# Fitting a minibinder to a Caulobacter DUF1842 protein

How does a helix, whose backbone hydrogen bonds are mostly already taken, grip an uneven surface of loops and strands? This site on a DUF1842 domain-containing protein from Caulobacter poses that problem, mixing greasy side chains with polar groups that are costly to remove from water. All structures and binding outcomes here are computed predictions, not measurements.

The target sequence: MADDVEVCGEAAVAVQLVVGRLGMPGAPILRLELQIDGAGVNGVAEINQAVIGGRHRFEVSGEVGQAEQGRQIALSGQFTPAGQPPADFTAVLSVDDDWSGTGRFDYLQTHVQNVPVKAEG

The starting binder, 81 residues long: NLSREEVRRIYMKLFMDFFSNYDSLTEKELEAYEKRLKEIIEALERAMKEEGDPSEEDYLLMRFMKDFLKFIQEKLEEMRQ

This is the structural model for those sequences.
């Protein structure tokens, strides 16, 4: 494939983000490995939530838009646990130039709202 | 009397409800969560004693529930200052 073809003067951006309340015991934590190329986003999401069980890792895609304070990133994805119907994932993040801000994500019947976002690494 | 499994399910529902509403909770709502969590902790302690042979998961759950209670109590203390 043409993966090595350089496209325009703007380089794709790779970022790792952590979404969640790390100080709250048992809170669901979303980790994102994103590649942003123009307005498009592709990557991998991983959700860990202690006691409820499971680590879920799956592909995500979406778009980046401009906002008053930086970027808005909208993501969607899907995963299929063994022997179960597909489960939907969505997320919306609002971050500044340092990749810090707030976000929300919806995962199965879990609705996580207004949680911190920051860069990892 | 609730089984350990039933207590686990009740706790998970309570925690996720709390987590989803956390930023909008009033002091009185937080007090209600504290009271309910104390009841769930007592129910788990009772179930562990009555059913016997508690698993590592039961002890881990108890630790999480007590850490969560401490978190709520610290937040209440902050709101009351």
């Amino acid at each position: 494939m043409a993966d090595d073809v350089e496209v325009c003067g703007e380089a794709a951006v790779a970022v790792q983000l952590v979404v969640g309340r790390l100080g709250m015991p048992g809170a669901p934590i979303l980790r994102l490995e994103l590649q942003i190329d123009g307005a498009g986003v592709n990557g991998v999401a991983e959700i860990n939530q202690a006691v409820i069980g499971g680590r879920h890792r799956f592909e995500v895609s979406g778009e980046v838009g401009q906002a008053e304070q930086g970027r808005q990133i909208a993501l969607s994805g899907q995963f299929t646990p063994a022997g179960q119907p597909p489960a939907d994932f969505t997320a919306v993040l609002s971050v500044d130039d340092d990749w810090s801000g707030t976000g929300r994500f919806d995962y199965l019947q879990t609705h996580v709202q207004n949680v911190p976002v920051k860069a990892e690494g | 009397n609730l089984s350990r499994e039933e207590v686990r399910r009740i706790y998970m529902k309570l925690f996720m409800d709390f987590f989803s509403n956390y930023d909008s909770l009033t002091e009185k709502e937080l007090e209600a969560y504290e009271k309910r969590l104390k009841e769930i902790i007592e129910a788990l302690e009772r179930a562990m004693k009555e059913e016997g042979d508690p698993s590592e998961e039961d002890y881990l759950l108890m630790r999480f529930m007590k850490d969560f209670l401490k978190f709520i109590q610290e937040k209440l203390e902050e709101m009351r200052q």

The binder faces the target with its first and third helices. Each step makes substitutions in the reference, the best design so far.

1. True or false: with glutamate in place of Phe68 and tyrosine in place of Phe71, predicted binding stays about the same? False, it weakens. These third-helix phenylalanines sit by a target loop, with Phe71 against Met24 and Pro25 and Phe68 grazing Pro25. The variant cannot be placed reliably, so contacts cannot explain the loss, and neither substitution is kept.

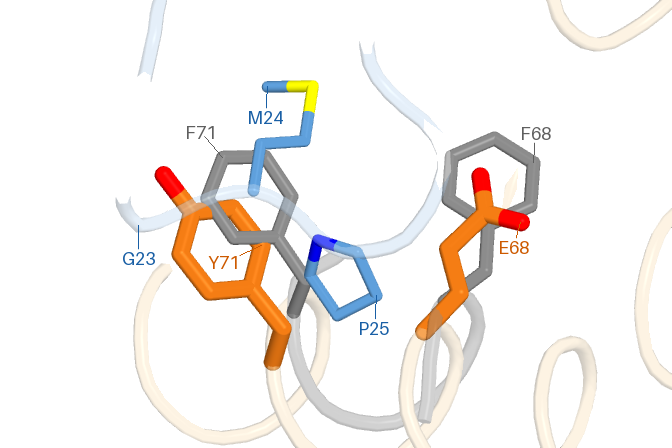
Glutamate at 68 and tyrosine at 71 near target Met24 and Pro25, with old side chains gray, new ones orange and target residues blue. These views use one predicted model apiece and draw its polar contacts as dashes; the text follows the consensus of the predictions, so the two can differ.

2. Would a binder with valine in place of Phe18 and tyrosine in place of Phe19 beat the reference? Yes, by prediction, and both first-helix substitutions carry forward. Val18 gives up contact with target Met24. Tyr19 keeps the ring's packing among target Arg21, Met24, Ala27, Pro28, Val112 and Val115, and adds hydrogen bonds to the Arg21 and Pro28 backbone. Binder Ser20 also gains a bond to target Gln113. These bonds plausibly explain the gain, though the substitutions are not separated.

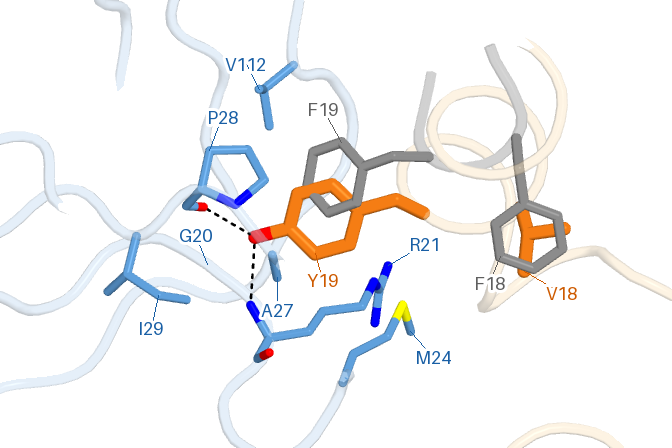
Valine at 18 and tyrosine at 19, with target Arg21, Met24 and Pro28.

3. Would valine in place of Phe68 improve the design? No, a setback is predicted, and the reference stands. The binder's ring rests on target Met24, whereas valine meets Pro25 instead. The smaller, branched side chain probably cannot replace an aromatic face against methionine.

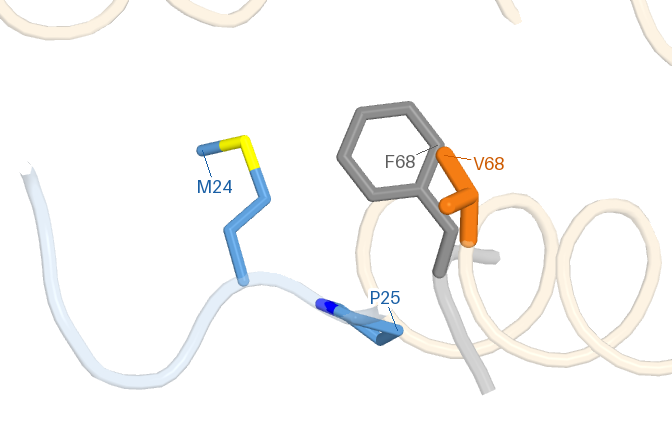
Valine at 68 beside target Met24 and Pro25.

4. Which way does affinity move with tryptophan in place of Tyr22 and valine in place of Phe68? Downward, in the prediction, so neither stays. On the first helix, Trp22 lies against target Arg21 and Met24 just as tyrosine does, while Val68 again trades Met24 for Pro25. Valine already loses alone, so tryptophan's own effect is unclear.

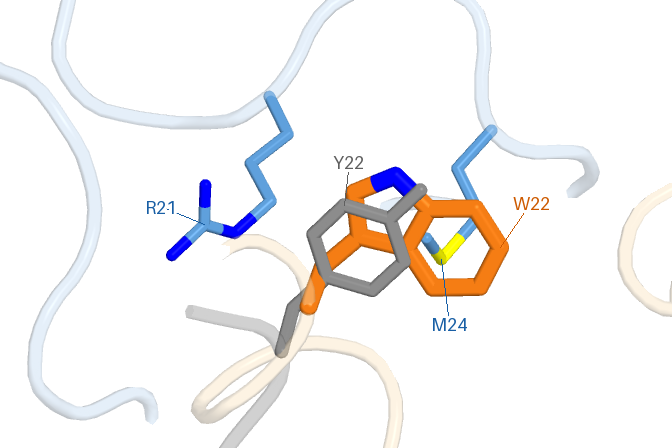
Tryptophan at 22 beside target Arg21 and Met24.

5. Is phenylalanine in place of Leu61 worth having? Probably: binding is predicted to improve, and this becomes the reference. Leucine at this third-helix position makes no lasting contact, but phenylalanine reaches Val51 on a second target loop, likely burying more greasy surface.

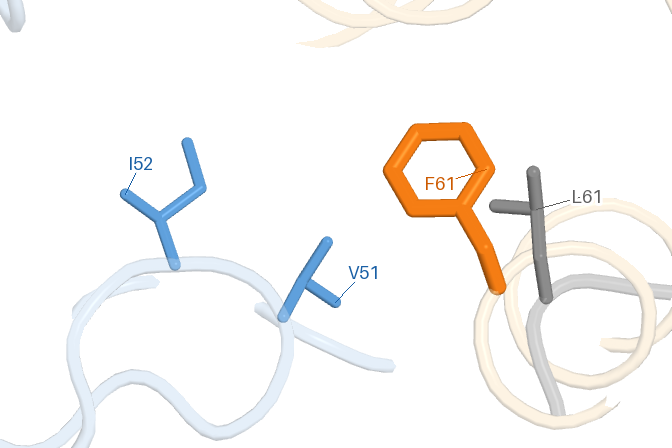
Phenylalanine at 61 near target Val51 and Ile52.

6. Is it true that tyrosine in place of Phe61 and phenylalanine in place of Tyr19 leave modelled binding about level? No, it falls, and both are dropped. Tyr61 still meets target Val51. Phe19 retains most of its packing but loses the hydrogen bonds to target Arg21 and Pro28, and binder Ser20 loses its bond to Gln113. Together with step 2, this suggests the hydroxyl at 19 matters, without isolating it.

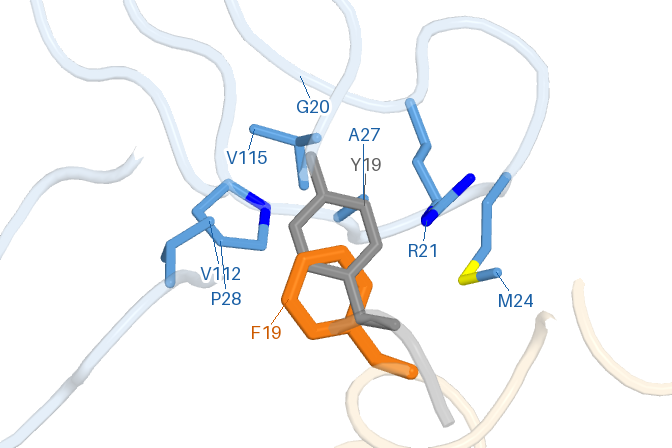
Phenylalanine at 19 among target Arg21, Met24, Pro28 and Val112.

7. If built, would a variant with glutamine in place of Phe68 and tryptophan in place of Phe71 outdo the reference? Probably not; it is predicted to fall far short and is set aside. Both residues gain hydrogen bonds to the target backbone, Gln68 at Pro25 and Trp71 at Gly23, but position 68 leaves Met24. The new bonds may only replace bonds to water, failing to repay the lost packing.

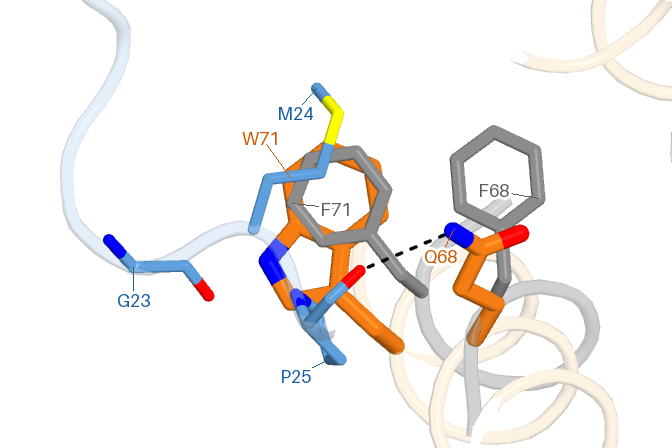
Glutamine at 68 and tryptophan at 71, with target Gly23, Met24 and Pro25.

8. Would switching to tryptophan in place of Met16 be an improvement? No, computed binding declines, so methionine stays. Either side chain reaches from the first helix to target Pro28 and Thr110, but with tryptophan, binder Tyr19 loses its bonds to the Arg21 and Pro28 backbone. The extra bulk seems to disturb its neighbour.

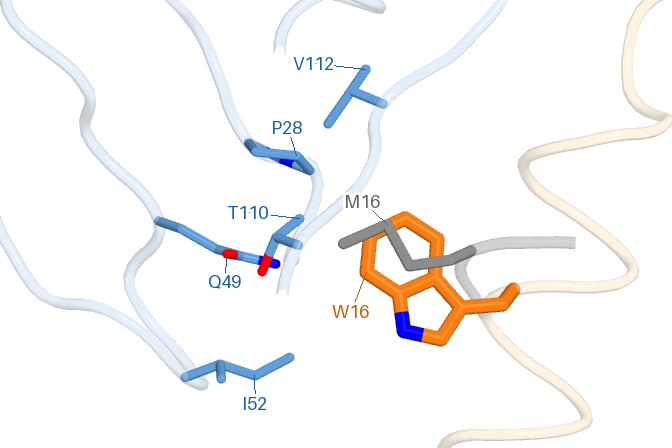
Tryptophan at 16 near target Pro28, Thr110 and Val112.

9. In which direction does asparagine in place of Ser20 shift affinity? Upward, by prediction, giving a new reference. Serine bonds to the backbone of target Gln113. Asparagine keeps that bond, adds others to the His111 backbone and, through its own backbone, to Asn114, and leans on Val112. Its longer side chain ends in an amide that both donates and accepts hydrogen bonds, which likely suits this strand.

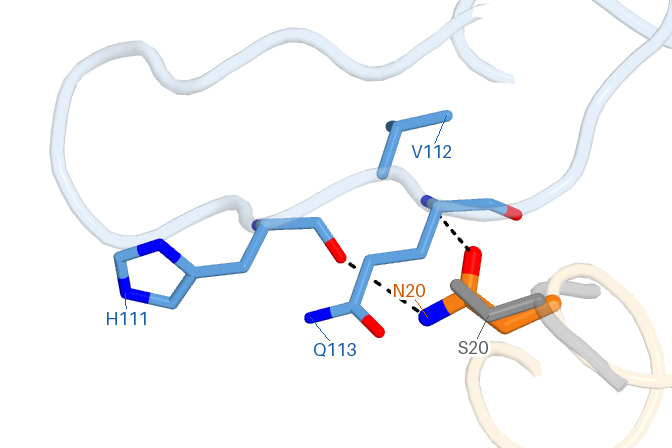
Asparagine at 20 beside target His111, Val112 and Gln113.

10. Is histidine in place of Asn20 worthwhile? Probably not; predicted binding drops sharply, and asparagine remains. Histidine is modelled with the same hydrogen bonds and packing along the target strand, so the contacts do not explain this result.

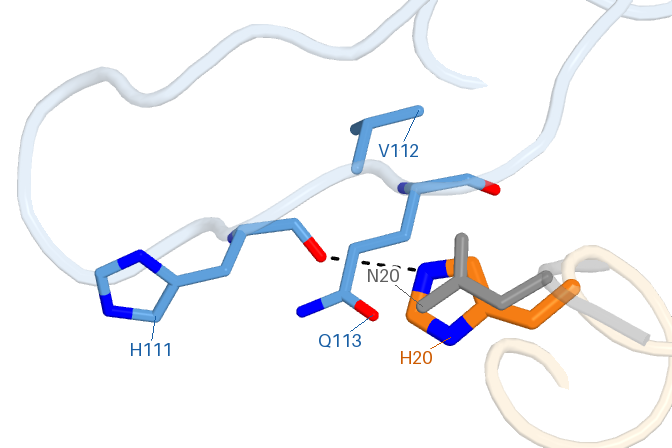
Histidine at 20 beside target His111, Val112 and Gln113.

11. True or false: aspartate in place of Phe64 and alanine in place of Phe68 make little difference to expected binding? False, it is far weaker, and both are discarded. Binder Phe64 spans the two target loops, touching Pro25, Gly26, Ala50 and Val51. Aspartate only grazes Ala50, while Ala68 brushes Pro25. Removing both rings and putting a charge by greasy residues could each contribute.

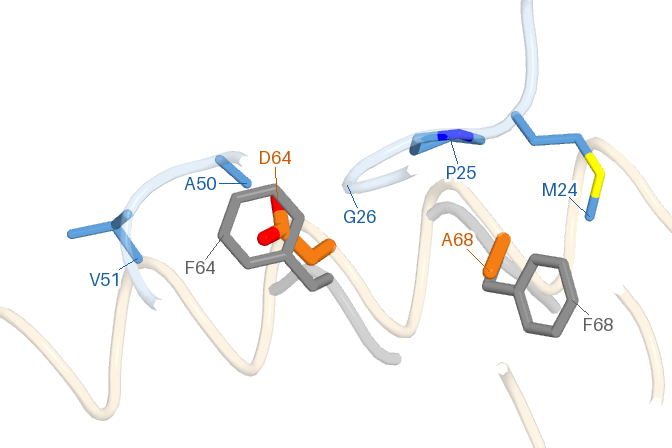
Aspartate at 64 and alanine at 68, with target Pro25, Ala50 and Val51.

12. Would a binder with tryptophan in place of Asn20 surpass the reference? Probably not; it is predicted to be far worse and is not kept. Its position on the target is uncertain, so any reason is tentative, but a large indole is an unlikely stand-in for a compact amide against a strand.

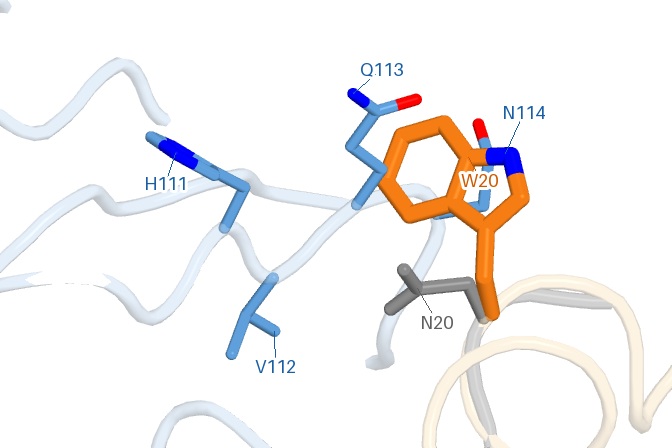
Tryptophan at 20, overlaid on the reference pose, near target His111 through Asn114.

13. Would adopting proline in place of Tyr19 help? No, the predicted setback is large, and tyrosine stays. Proline loses the bonds to the target's Arg21 and Pro28 backbone and no longer reaches Val112 or Val115. The binder shifts, and its Phe15 leaves target Met24, Ala27 and Pro28. Lacking a backbone NH, proline may also distort the helix.

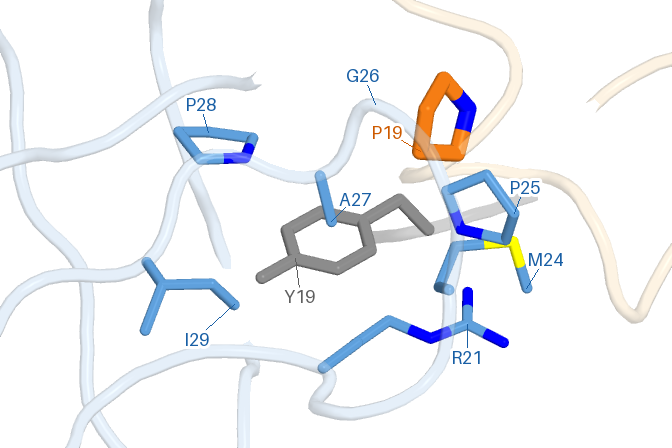
Proline at 19 near target Arg21, Met24, Gly26 and Ala27.

14. Where does affinity go with valine in place of Asn20? Steeply downward, as computed, leaving the reference unchanged. Valine still touches target Gln113, but the hydrogen bonds to the strand vanish. That loss probably hurts, although histidine shows that such bonds alone are not enough.

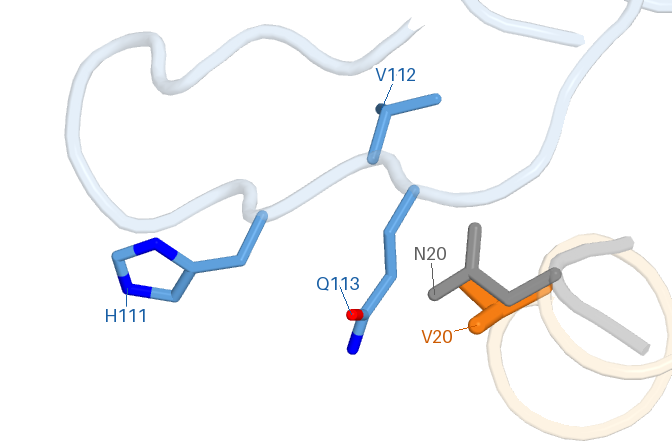
Valine at 20 beside target His111, Val112 and Gln113.

15. Is it worth pairing phenylalanine in place of Met12 with isoleucine in place of Phe15? Probably not; much weaker binding is predicted, and neither first-helix substitution survives. Phe12 gains target Ile52, but Ile15 meets only Gly26, where the old ring covers Met24, Ala27 and Pro28. Binder Phe64 also loses Pro25 and Gly26. Uncovering this loop may outweigh the added contact.

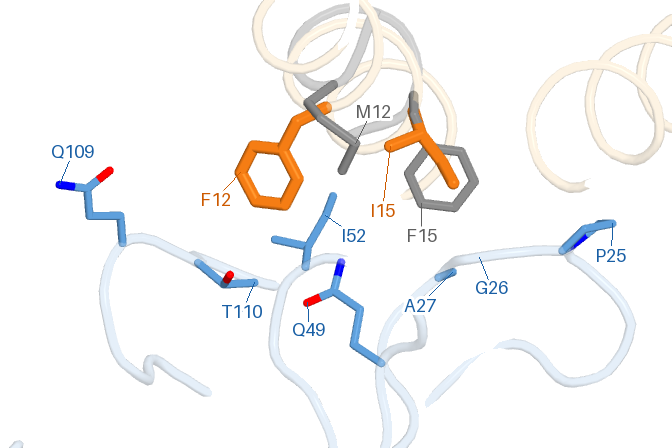
Phenylalanine at 12 and isoleucine at 15, with target Gly26, Ala27 and Ile52.

16. Is it true that serine in place of Leu60 and isoleucine in place of Phe64 leave predicted binding about equal? No, it improves, and both are kept. Ser60 brushes target Val51, where leucine has no steady contact. Ile64 holds Ala50 and Val51 but releases Pro25 and Gly26, while binder Phe61 gains Ile52 and Phe68 settles onto Met24. A smaller, still greasy residue at 64 may seat the third helix better, though neither substitution is tested alone.

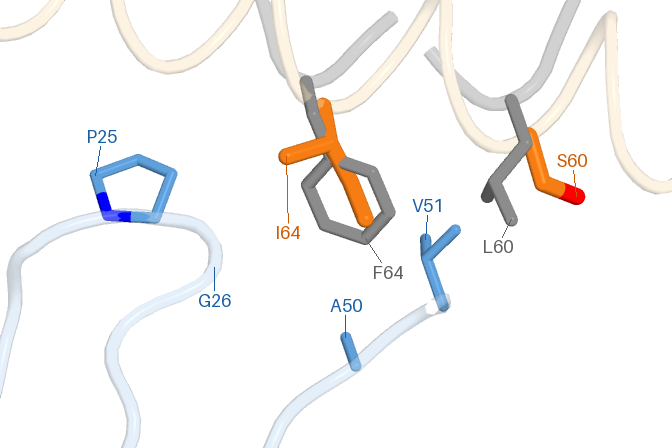
Serine at 60 and isoleucine at 64, with target Pro25, Ala50 and Val51.

The best design comes from step 16 and carries Val18, Tyr19, Asn20, Ser60, Phe61 and Ile64. It is predicted to bind far better than the start, with a confidently modelled interface.

Its sequence: NLSREEVRRIYMKLFMDVYNNYDSLTEKELEAYEKRLKEIIEALERAMKEEGDPSEEDYSFMRIMKDFLKFIQEKLEEMRQ

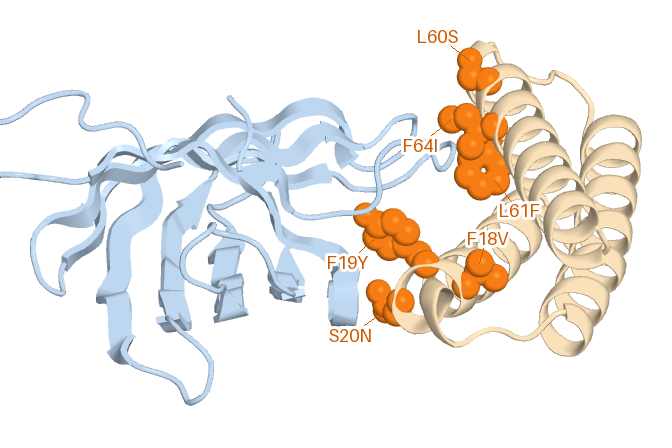
The final complex, with the target pale blue, the binder pale orange and side chains that differ from the start as orange spheres.

The predictions favor broad nonpolar packing combined with well-placed hydrogen bonds to the target backbone. On the binder's first helix, that means tyrosine at 19 for the Arg21 to Pro28 loop and asparagine at 20 for the His111 to Gln113 strand. Around them sit aromatic Phe15, flexible Met16, and Tyr22 against target Arg21. Binder Asp23 forms a salt bridge with that arginine, though it is never varied.

On the third helix, they favor phenylalanine at 61 and a greasy residue at 64 (isoleucine, alongside Ser60) against target Ala50 to Ile52, with phenylalanines at 68 and 71 over target Met24 and Pro25. They discourage proline at 19, tryptophan at 16, valine at 68, and histidine, valine or tryptophan at 20. Paired substitutions also caution against charge at 64, polar residues at 68 and losing the ring at 15.